Nanobody substitutions against an MD-2-related lipid-recognition protein

The target is an MD-2-related lipid-recognition domain-containing protein from Obtectomera.

Target sequence: MWARAILFIAFSVTVANSEYVRKKICKDVDSSLCVVHSVIVDPCRQGPSFCLIRPDKSYGMTINMTPKFSASKLKLAVYGDVAQDDSYSVMFRPPKDACDYLFCPMQAEERKLFDMNFSVDKRANGKFPLKVKLWNEEDESQACCFTFTVKAK

Starting nanobody, numbered sequentially along the chain: EVQLVESGGRLVRTGGSLRLSCAASGLTLDNGLMSWFRQAPGKEREVVADINLNEDSTWHADFVKGRFTISRDNAKNTVYLQMNSLKPEDTAVYYCARETYENGRIGYHWGQGTQVTVSS

The two are predicted to dock like this:
């Protein structure tokens, strides 16, 4: 009696609802110091101009950028302008060492792809910009900084 | 299912102009990142220009800045590279590319390439 081959059902990999977000360079950063080519948020249920997110849920972010500065030590933070007054006073990710998940030293002029996770907490309500800032710990004027809009419910 | 077909590459003289076209199928040009790359013989493939379709924003490498312009025509589902003031060092195979995001990783879907040759 010959054994029959096991039928393998191939599942199509369904792409999660990831979206290229509309980003803006931060107002108070020298835009010549970093080019942010694209930002993907996963998942992102996209409205006309925002990602719909839920507090206390983890979201992925993938960033394609070219820094115009080198750094041996990097800080990364995520702020929210929940009041929409340009204060960005709500820290969803306080400044922390980024070299554990970014390759350090970071070399100027080299295209970088990196991933991070972010979440917001219950202080997030309504539609507001999130700011993502990556900067040289030894010279805070050297930064990659962008904003994109979320709606927290 | 996604296909990118480049066209318009040919021999031109130094100082000449050329427009490359990238006809897309299996996608629409309303979101994502589209790019032009080039590869000269014996060299690594290098990015020339990007267009972020979500923002309608563009980027050009310094070695082509002021000479090359990336653009799109959504009605024709086509991305262009206008190349002016061509130099012999612009001789390369030019590739259209679509940035992809699968299983948490960025990659590229490539066209077949079109040869551009700039003679002195």
């Amino acid at each position: 009696m010959w054994a029959r081959a096991i039928l393998f059902i191939a599942f199509s990999v369904t792409v999660a609802n990831s979206e290229y977000v509309r980003k803006k360079i931060c107002k108070d950063v020298d835009s010549s110091l970093c080019v942010v080519h694209s930002v993907i948020v996963d998942p992102c249920r996209q409205g006309p101009s925002f990602c719909l997110i839920r507090p206390d849920k983890s979201y992925g972010m993938t960033i394609n950028m070219t820094p115009k500065f080198s750094a041996s030590k990097l800080k990364l933070a995520v702020y929210g302008d929940v009041a929409q007054d340009d204060s960005y006073s709500v820290m969803f990710r306080p400044p922390k060492d980024a070299c554990d998940y970014l390759f350090c030293p970071m070399q100027a002029e080299e295209r970088k792809l990196f991933d991070m996770n972010f979440s917001v907490d219950k202080r997030a309500n309504g539609k507001f910009p999130l700011k993502v800032k990556l900067w040289n710990e030894e010279d805070e004027s050297q930064a990659c900084c962008f904003t994109f809009t979320v709606k927290a419910k | 299912e996604v296909q990118l077909v480049e066209s318009g590459g040919r021999l031109v003289r130094t100082g000449g102009s050329l427009r490359l076209s990238c006809a897309a199928s299996g996608l629409t040009l309303d979101n994502g990142l589209m790019s032009w790359f080039r590869q000269a013989p014996g060299k690594e493939r290098e990015v020339v220009a990007d267009i972020n379709l979500n923002e309608d924003s563009t980027w050009h490498a310094d070695f082509v800045k002021g000479r090359f312009t990336i653009s799109r025509d959504n009605a024709k589902n086509t991305v262009y590279l206008q190349m002016n003031s061509l130099k012999p060092e612009d001789t390369a195979v030019y590739y259209c590319a679509r940035e992809t995001y699968e299983n948490g990783r960025i990659g590229y879907h490539w066209g077949q390439g079109t040869q551009v040759t700039v003679s002195s």

Every structure and binding outcome here is computed, and nothing has been measured.

The first mutant changes the binder's CDR2 with N52F and N54W, and its predicted hold on the target is far looser. Originally, N52 hydrogen-bonds to the backbone of target H37, and N54 to that of target Y20. The mutant cannot be placed reliably, so we can only suspect that the large rings crowd this close approach.

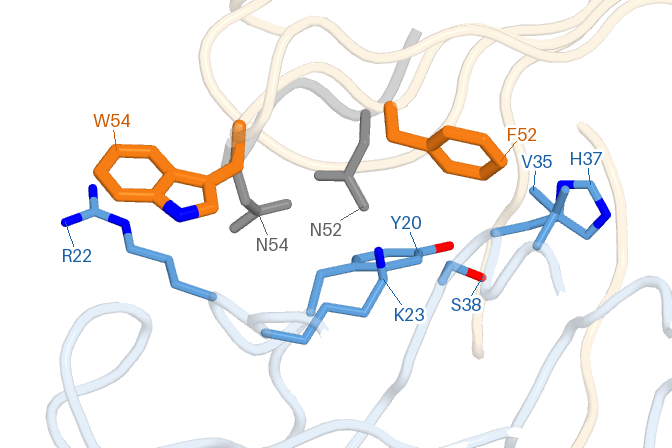
N52F and N54W near target Y20, R22, K23, V35, H37 and S38, with old side chains gray, new ones orange and target residues blue. Dashes in these pictures mark polar contacts in a single prediction; the description keeps to bonds found in a majority of the models.

As far as predicted binding goes, D50P with E55D and Y101R is detrimental. Proline gives up D50's hydrogen bond to target H37 and salt bridge to target R111, though D55 keeps the bridge to target K23. In CDR3, Y101 lies across target S18, I40, D42 and T62, whereas arginine retains only T62. Binder E99 also leaves target Y20 and pairs with R111, apparently poor compensation.

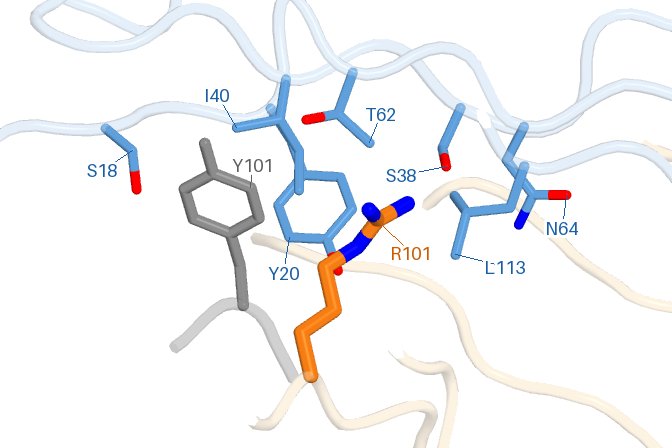
Y101R with target S18, Y20, I40 and T62.

Grafting N52D, N54L and Y101N onto the incumbent, still the starting design, loosens its modelled grip. D52 trades the bond to the target's H37 backbone for a salt bridge with K23, and L54 rests along target Y20, V21 and R22. N101 reaches target S18 and I40 but no longer D42 or T62. The losses at 52 and 101 are both plausible causes.

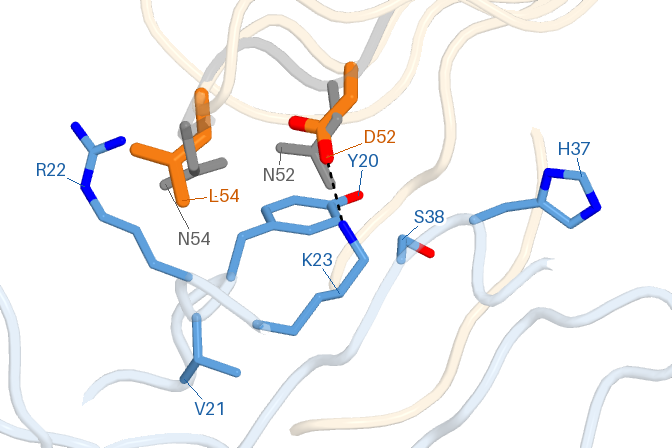
N52D and N54L with target Y20, V21, R22, K23 and H37.

As a result of L33F and Y108L, much predicted affinity is lost. Binder L33 sits against target H37 and S38, while Y108 only grazes target N64 and R111. No dependable complex emerges. Phenylalanine may be too bulky for the leucine's space, though Y108L could contribute.

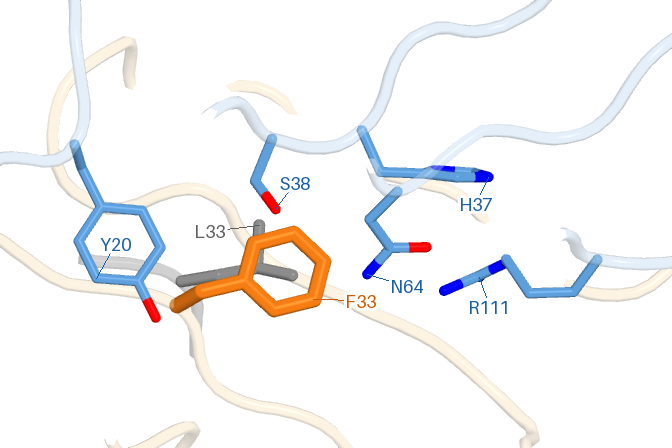
L33F with target Y20, H37, S38, N64 and R111.

With E55D and G104N, the computed hold is neither appreciably tighter nor looser. The shorter acid stops leaning on target R22 but preserves the salt bridge and backbone hydrogen bond with target K23. Meanwhile, binder N54 picks up packing against R22, and binder S57 bonds to K23. Position 104 stays peripheral. Either acid seems adequate at 55, and the incumbent stands.

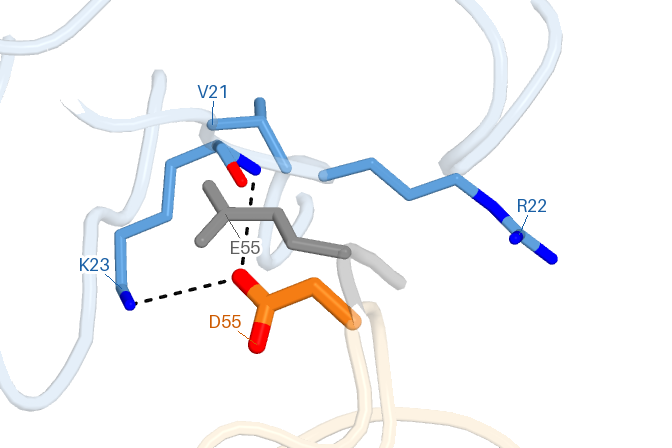
E55D with target V21, R22 and K23.

For predicted binding, the combination of N54E, W59Q and E99T is severely detrimental. Besides altering the contact between position 54 and target Y20, it removes the tryptophan covering target V35 and H37, and the glutamate that hydrogen-bonds to target Y20, S38 and N64. With no trustworthy placement of the mutant, these losses cannot be weighed separately.

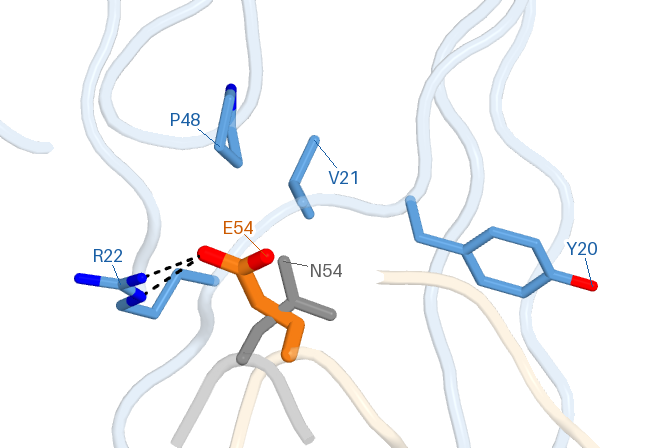
N54E with target Y20, V21, R22 and P48.

Putting L33F, E55W and T100I into the incumbent greatly weakens its expected grip. Binder T100 only brushes target Y20, but tryptophan at 55 cannot form the salt bridge to target K23, and L33F again enlarges the side chain facing target H37 and S38. The binding geometry is uncertain, so both remain suspects.

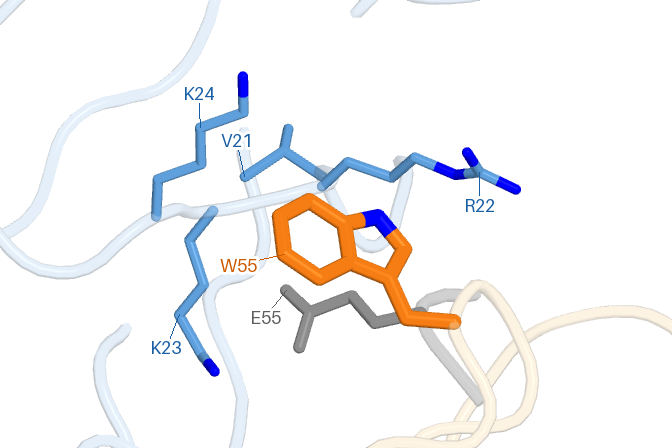
E55W laid onto the earlier design's pose, with target V21, R22, K23 and K24.

Through E55Q, W59Q and I106Q, computed affinity falls steeply. Glutamine lacks the charge that E55 offers target K23, the ring that W59 lays on target V35 and H37, and the hydrophobic character that suits I106 to target I40, T62 and L113. Any of these could matter, and the model finds no convincing arrangement.

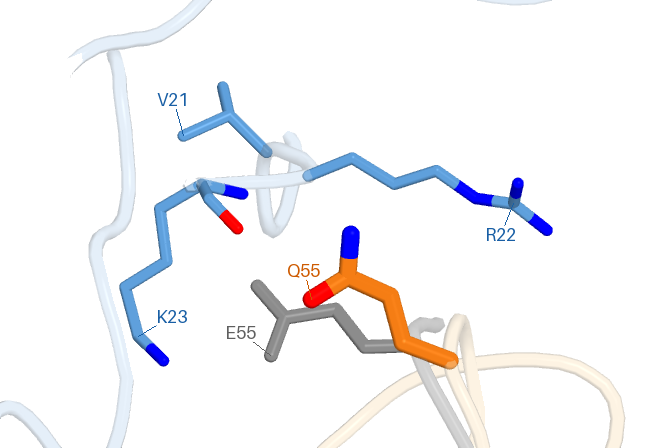
E55Q laid onto the earlier design's pose, with target V21, R22 and K23.

The next mutant carries N54F, E55D and I106V, and its predicted hold is tighter. F54 gives up the asparagine's hydrogen bonds and lies against target R22. D55 keeps the salt bridge to target K23, V106 retains only target L113, and binder W59 gains packing on target R111. These mostly reduced contacts do not readily explain the improvement. All three substitutions pass into the new incumbent.

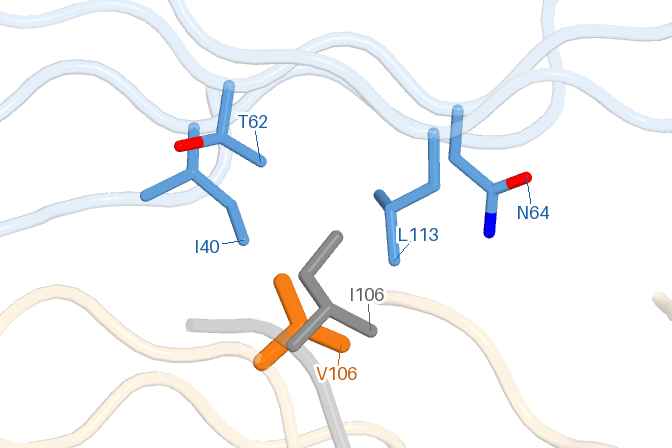
I106V with target I40, T62, N64 and L113.

In terms of modelled binding, S57I with T100V is beneficial. Serine at 57 hardly reaches the target, whereas isoleucine meets target I25, and binder W59 now extends to target T66. Position 100 only skims target Y20 either way. The new hydrophobic pairing is the likelier explanation, although it is not tested alone, and both substitutions are kept.

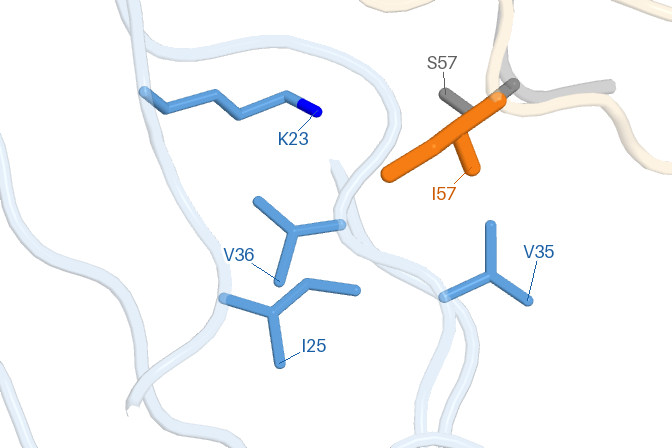
S57I with target K23, I25, V35 and V36.

Grafting D50H, E99L and Y101N onto this incumbent loosens its predicted grip drastically. The mutant discards the acid paired with target R111, the side-chain hydrogen bonds to target Y20, S38 and N64, and the ring over target S18, I40 and D42. It has no reliable docking position, perhaps because both CDR2 and CDR3 lose anchors.

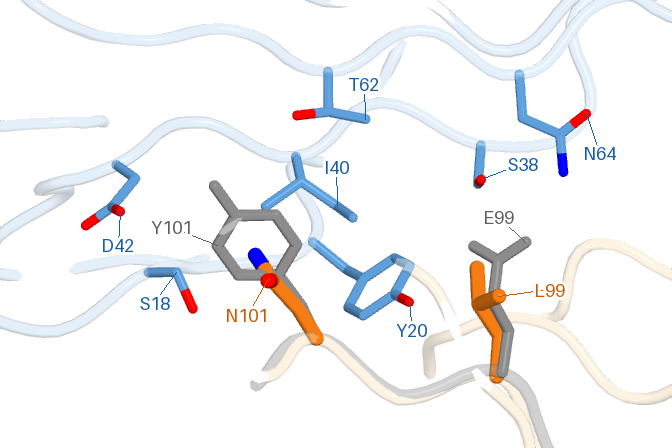
E99L and Y101N laid onto the earlier design's pose, with target S18, Y20, S38, I40, D42 and N64.

As a result of F54G, I57Y and V106I, a great deal of expected affinity is lost. In the incumbent, F54 by now spans target Y20, V21, R22 and P48, while glycine offers just a backbone hydrogen bond to R22. Y57 leaves target I25 for V35 and V36. The binder shifts, separating its L33 from target H37 and its W59 from target T66 and R111. I106 regains target I40, but the disturbed CDR2 packing seems to outweigh that.

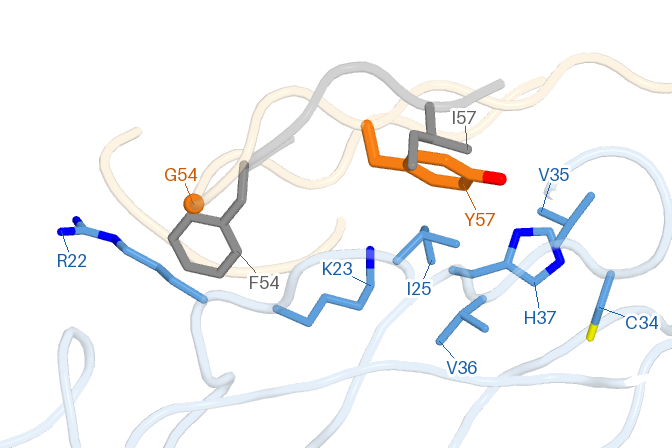
F54G and I57Y with target R22, I25, V35, V36 and H37.

With the reversions F54N, I57S and V100T, the computed hold is looser. N54 recovers its hydrogen bonds to target Y20 and R22, S57 bonds to target K23, and T100 stays marginal. Lost are the packing on target V21, P48 and I25, and binder W59's reach to target T66 and R111. This suggests that nonpolar coverage serves this region better than those hydrogen bonds, and the incumbent stays.

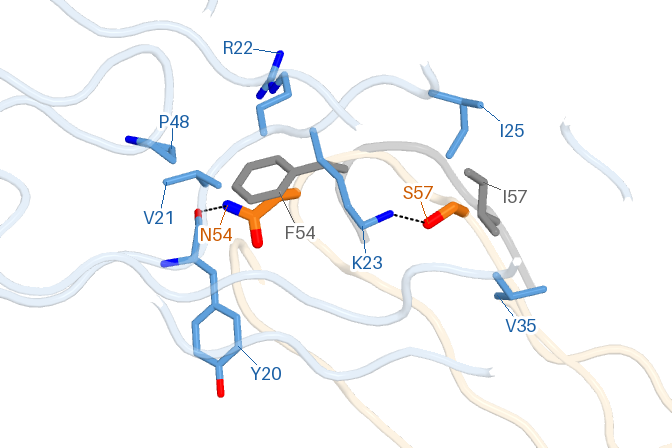
F54N and I57S with target Y20, V21, R22, K23, I25 and P48.

As far as predicted binding goes, D30S with G32P and Y101F is beneficial. In CDR1, D30 has no stable partner, but the S30 backbone hydrogen-bonds to target S18. P32 settles against target Y20, as does binder N31, and proline may also stiffen the loop. F101, lacking the hydroxyl, keeps target I40 and D42 and exchanges S18 for E19 and Y20. Better enclosure of target Y20 plausibly explains the joint gain, and all three substitutions are carried forward.

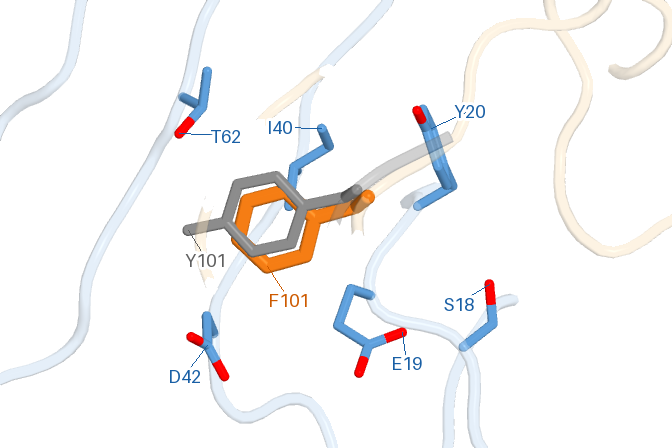
Y101F with target S18, E19, Y20, I40 and D42.

Adding N31M, D55A and F101I to the incumbent leaves its modelled grip far weaker. Alanine cannot pair with target K23, and the other substitutions replace residues nestled against target Y20, with a branched side chain standing in for a flat ring at 101. The mutant's placement is too uncertain to show which matters most.

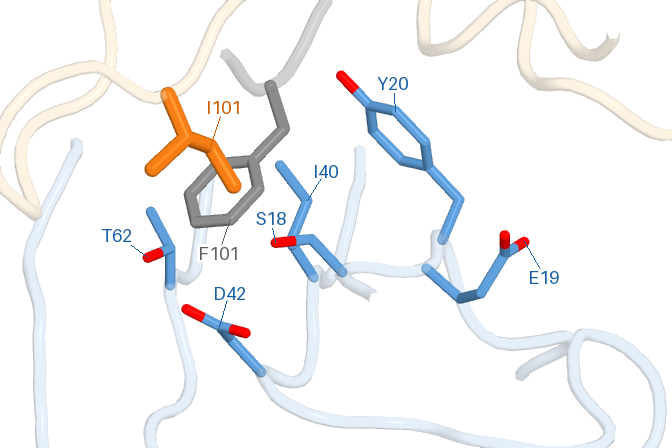
F101I with target E19, Y20, I40 and D42.

Following D50R, F54R and T58E, predicted affinity drops sharply. Binder T58 scarcely meets target V35, but D50R puts a positive charge where an acid pairs with target R111, and F54R puts another beside target R22. Repulsion is a reasonable inference, though there is no credible complex to inspect.

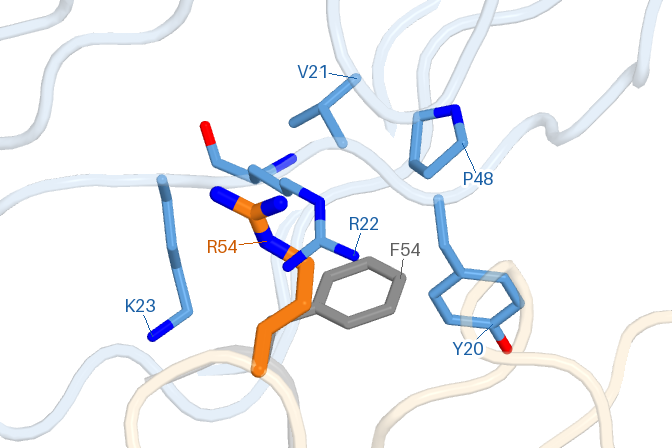
F54R laid onto the earlier design's pose, with target Y20, V21, R22, K23 and P48.

The best design overall carries D30S, G32P, N54F, E55D, S57I, T100V, Y101F and I106V. It is predicted to bind far better than the start, with a confidently modelled interface.

Final sequence: EVQLVESGGRLVRTGGSLRLSCAASGLTLSNPLMSWFRQAPGKEREVVADINLFDDITWHADFVKGRFTISRDNAKNTVYLQMNSLKPEDTAVYYCAREVFENGRVGYHWGQGTQVTVSS

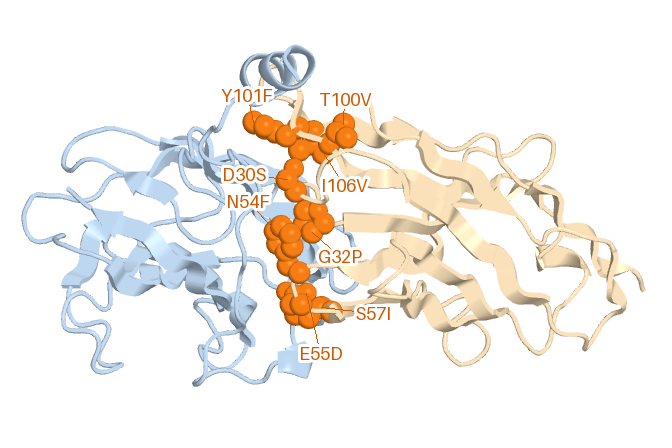
The whole final complex, with the target pale blue, the binder pale orange and side chains that differ from the start as orange spheres.

The predictions favor a binder that keeps its polar anchors and adds nonpolar packing around them, although every substitution came in company, so individual preferences are inferred. The anchors are D50 for target H37 and R111, N52 for the target's H37 backbone, an acid at 55 for target K23, and E99 for target Y20, S38 and N64.

For packing, they favor binder N31, P32, F54 and F101 around target Y20, with F54 also covering target V21, R22 and P48, and F101 target I40 and D42. Aliphatic side chains suit the other sites: L33 on target H37 and S38, I57 on target I25, and V106 on target L113. The broad ring of W59 spans target V35, H37, T66 and R111.

The predictions disfavor combinations that remove the anchoring acids, put large rings at 33, 52 or 57, strip the rings from 59 or 101, or bring positive charge toward target R22 and R111.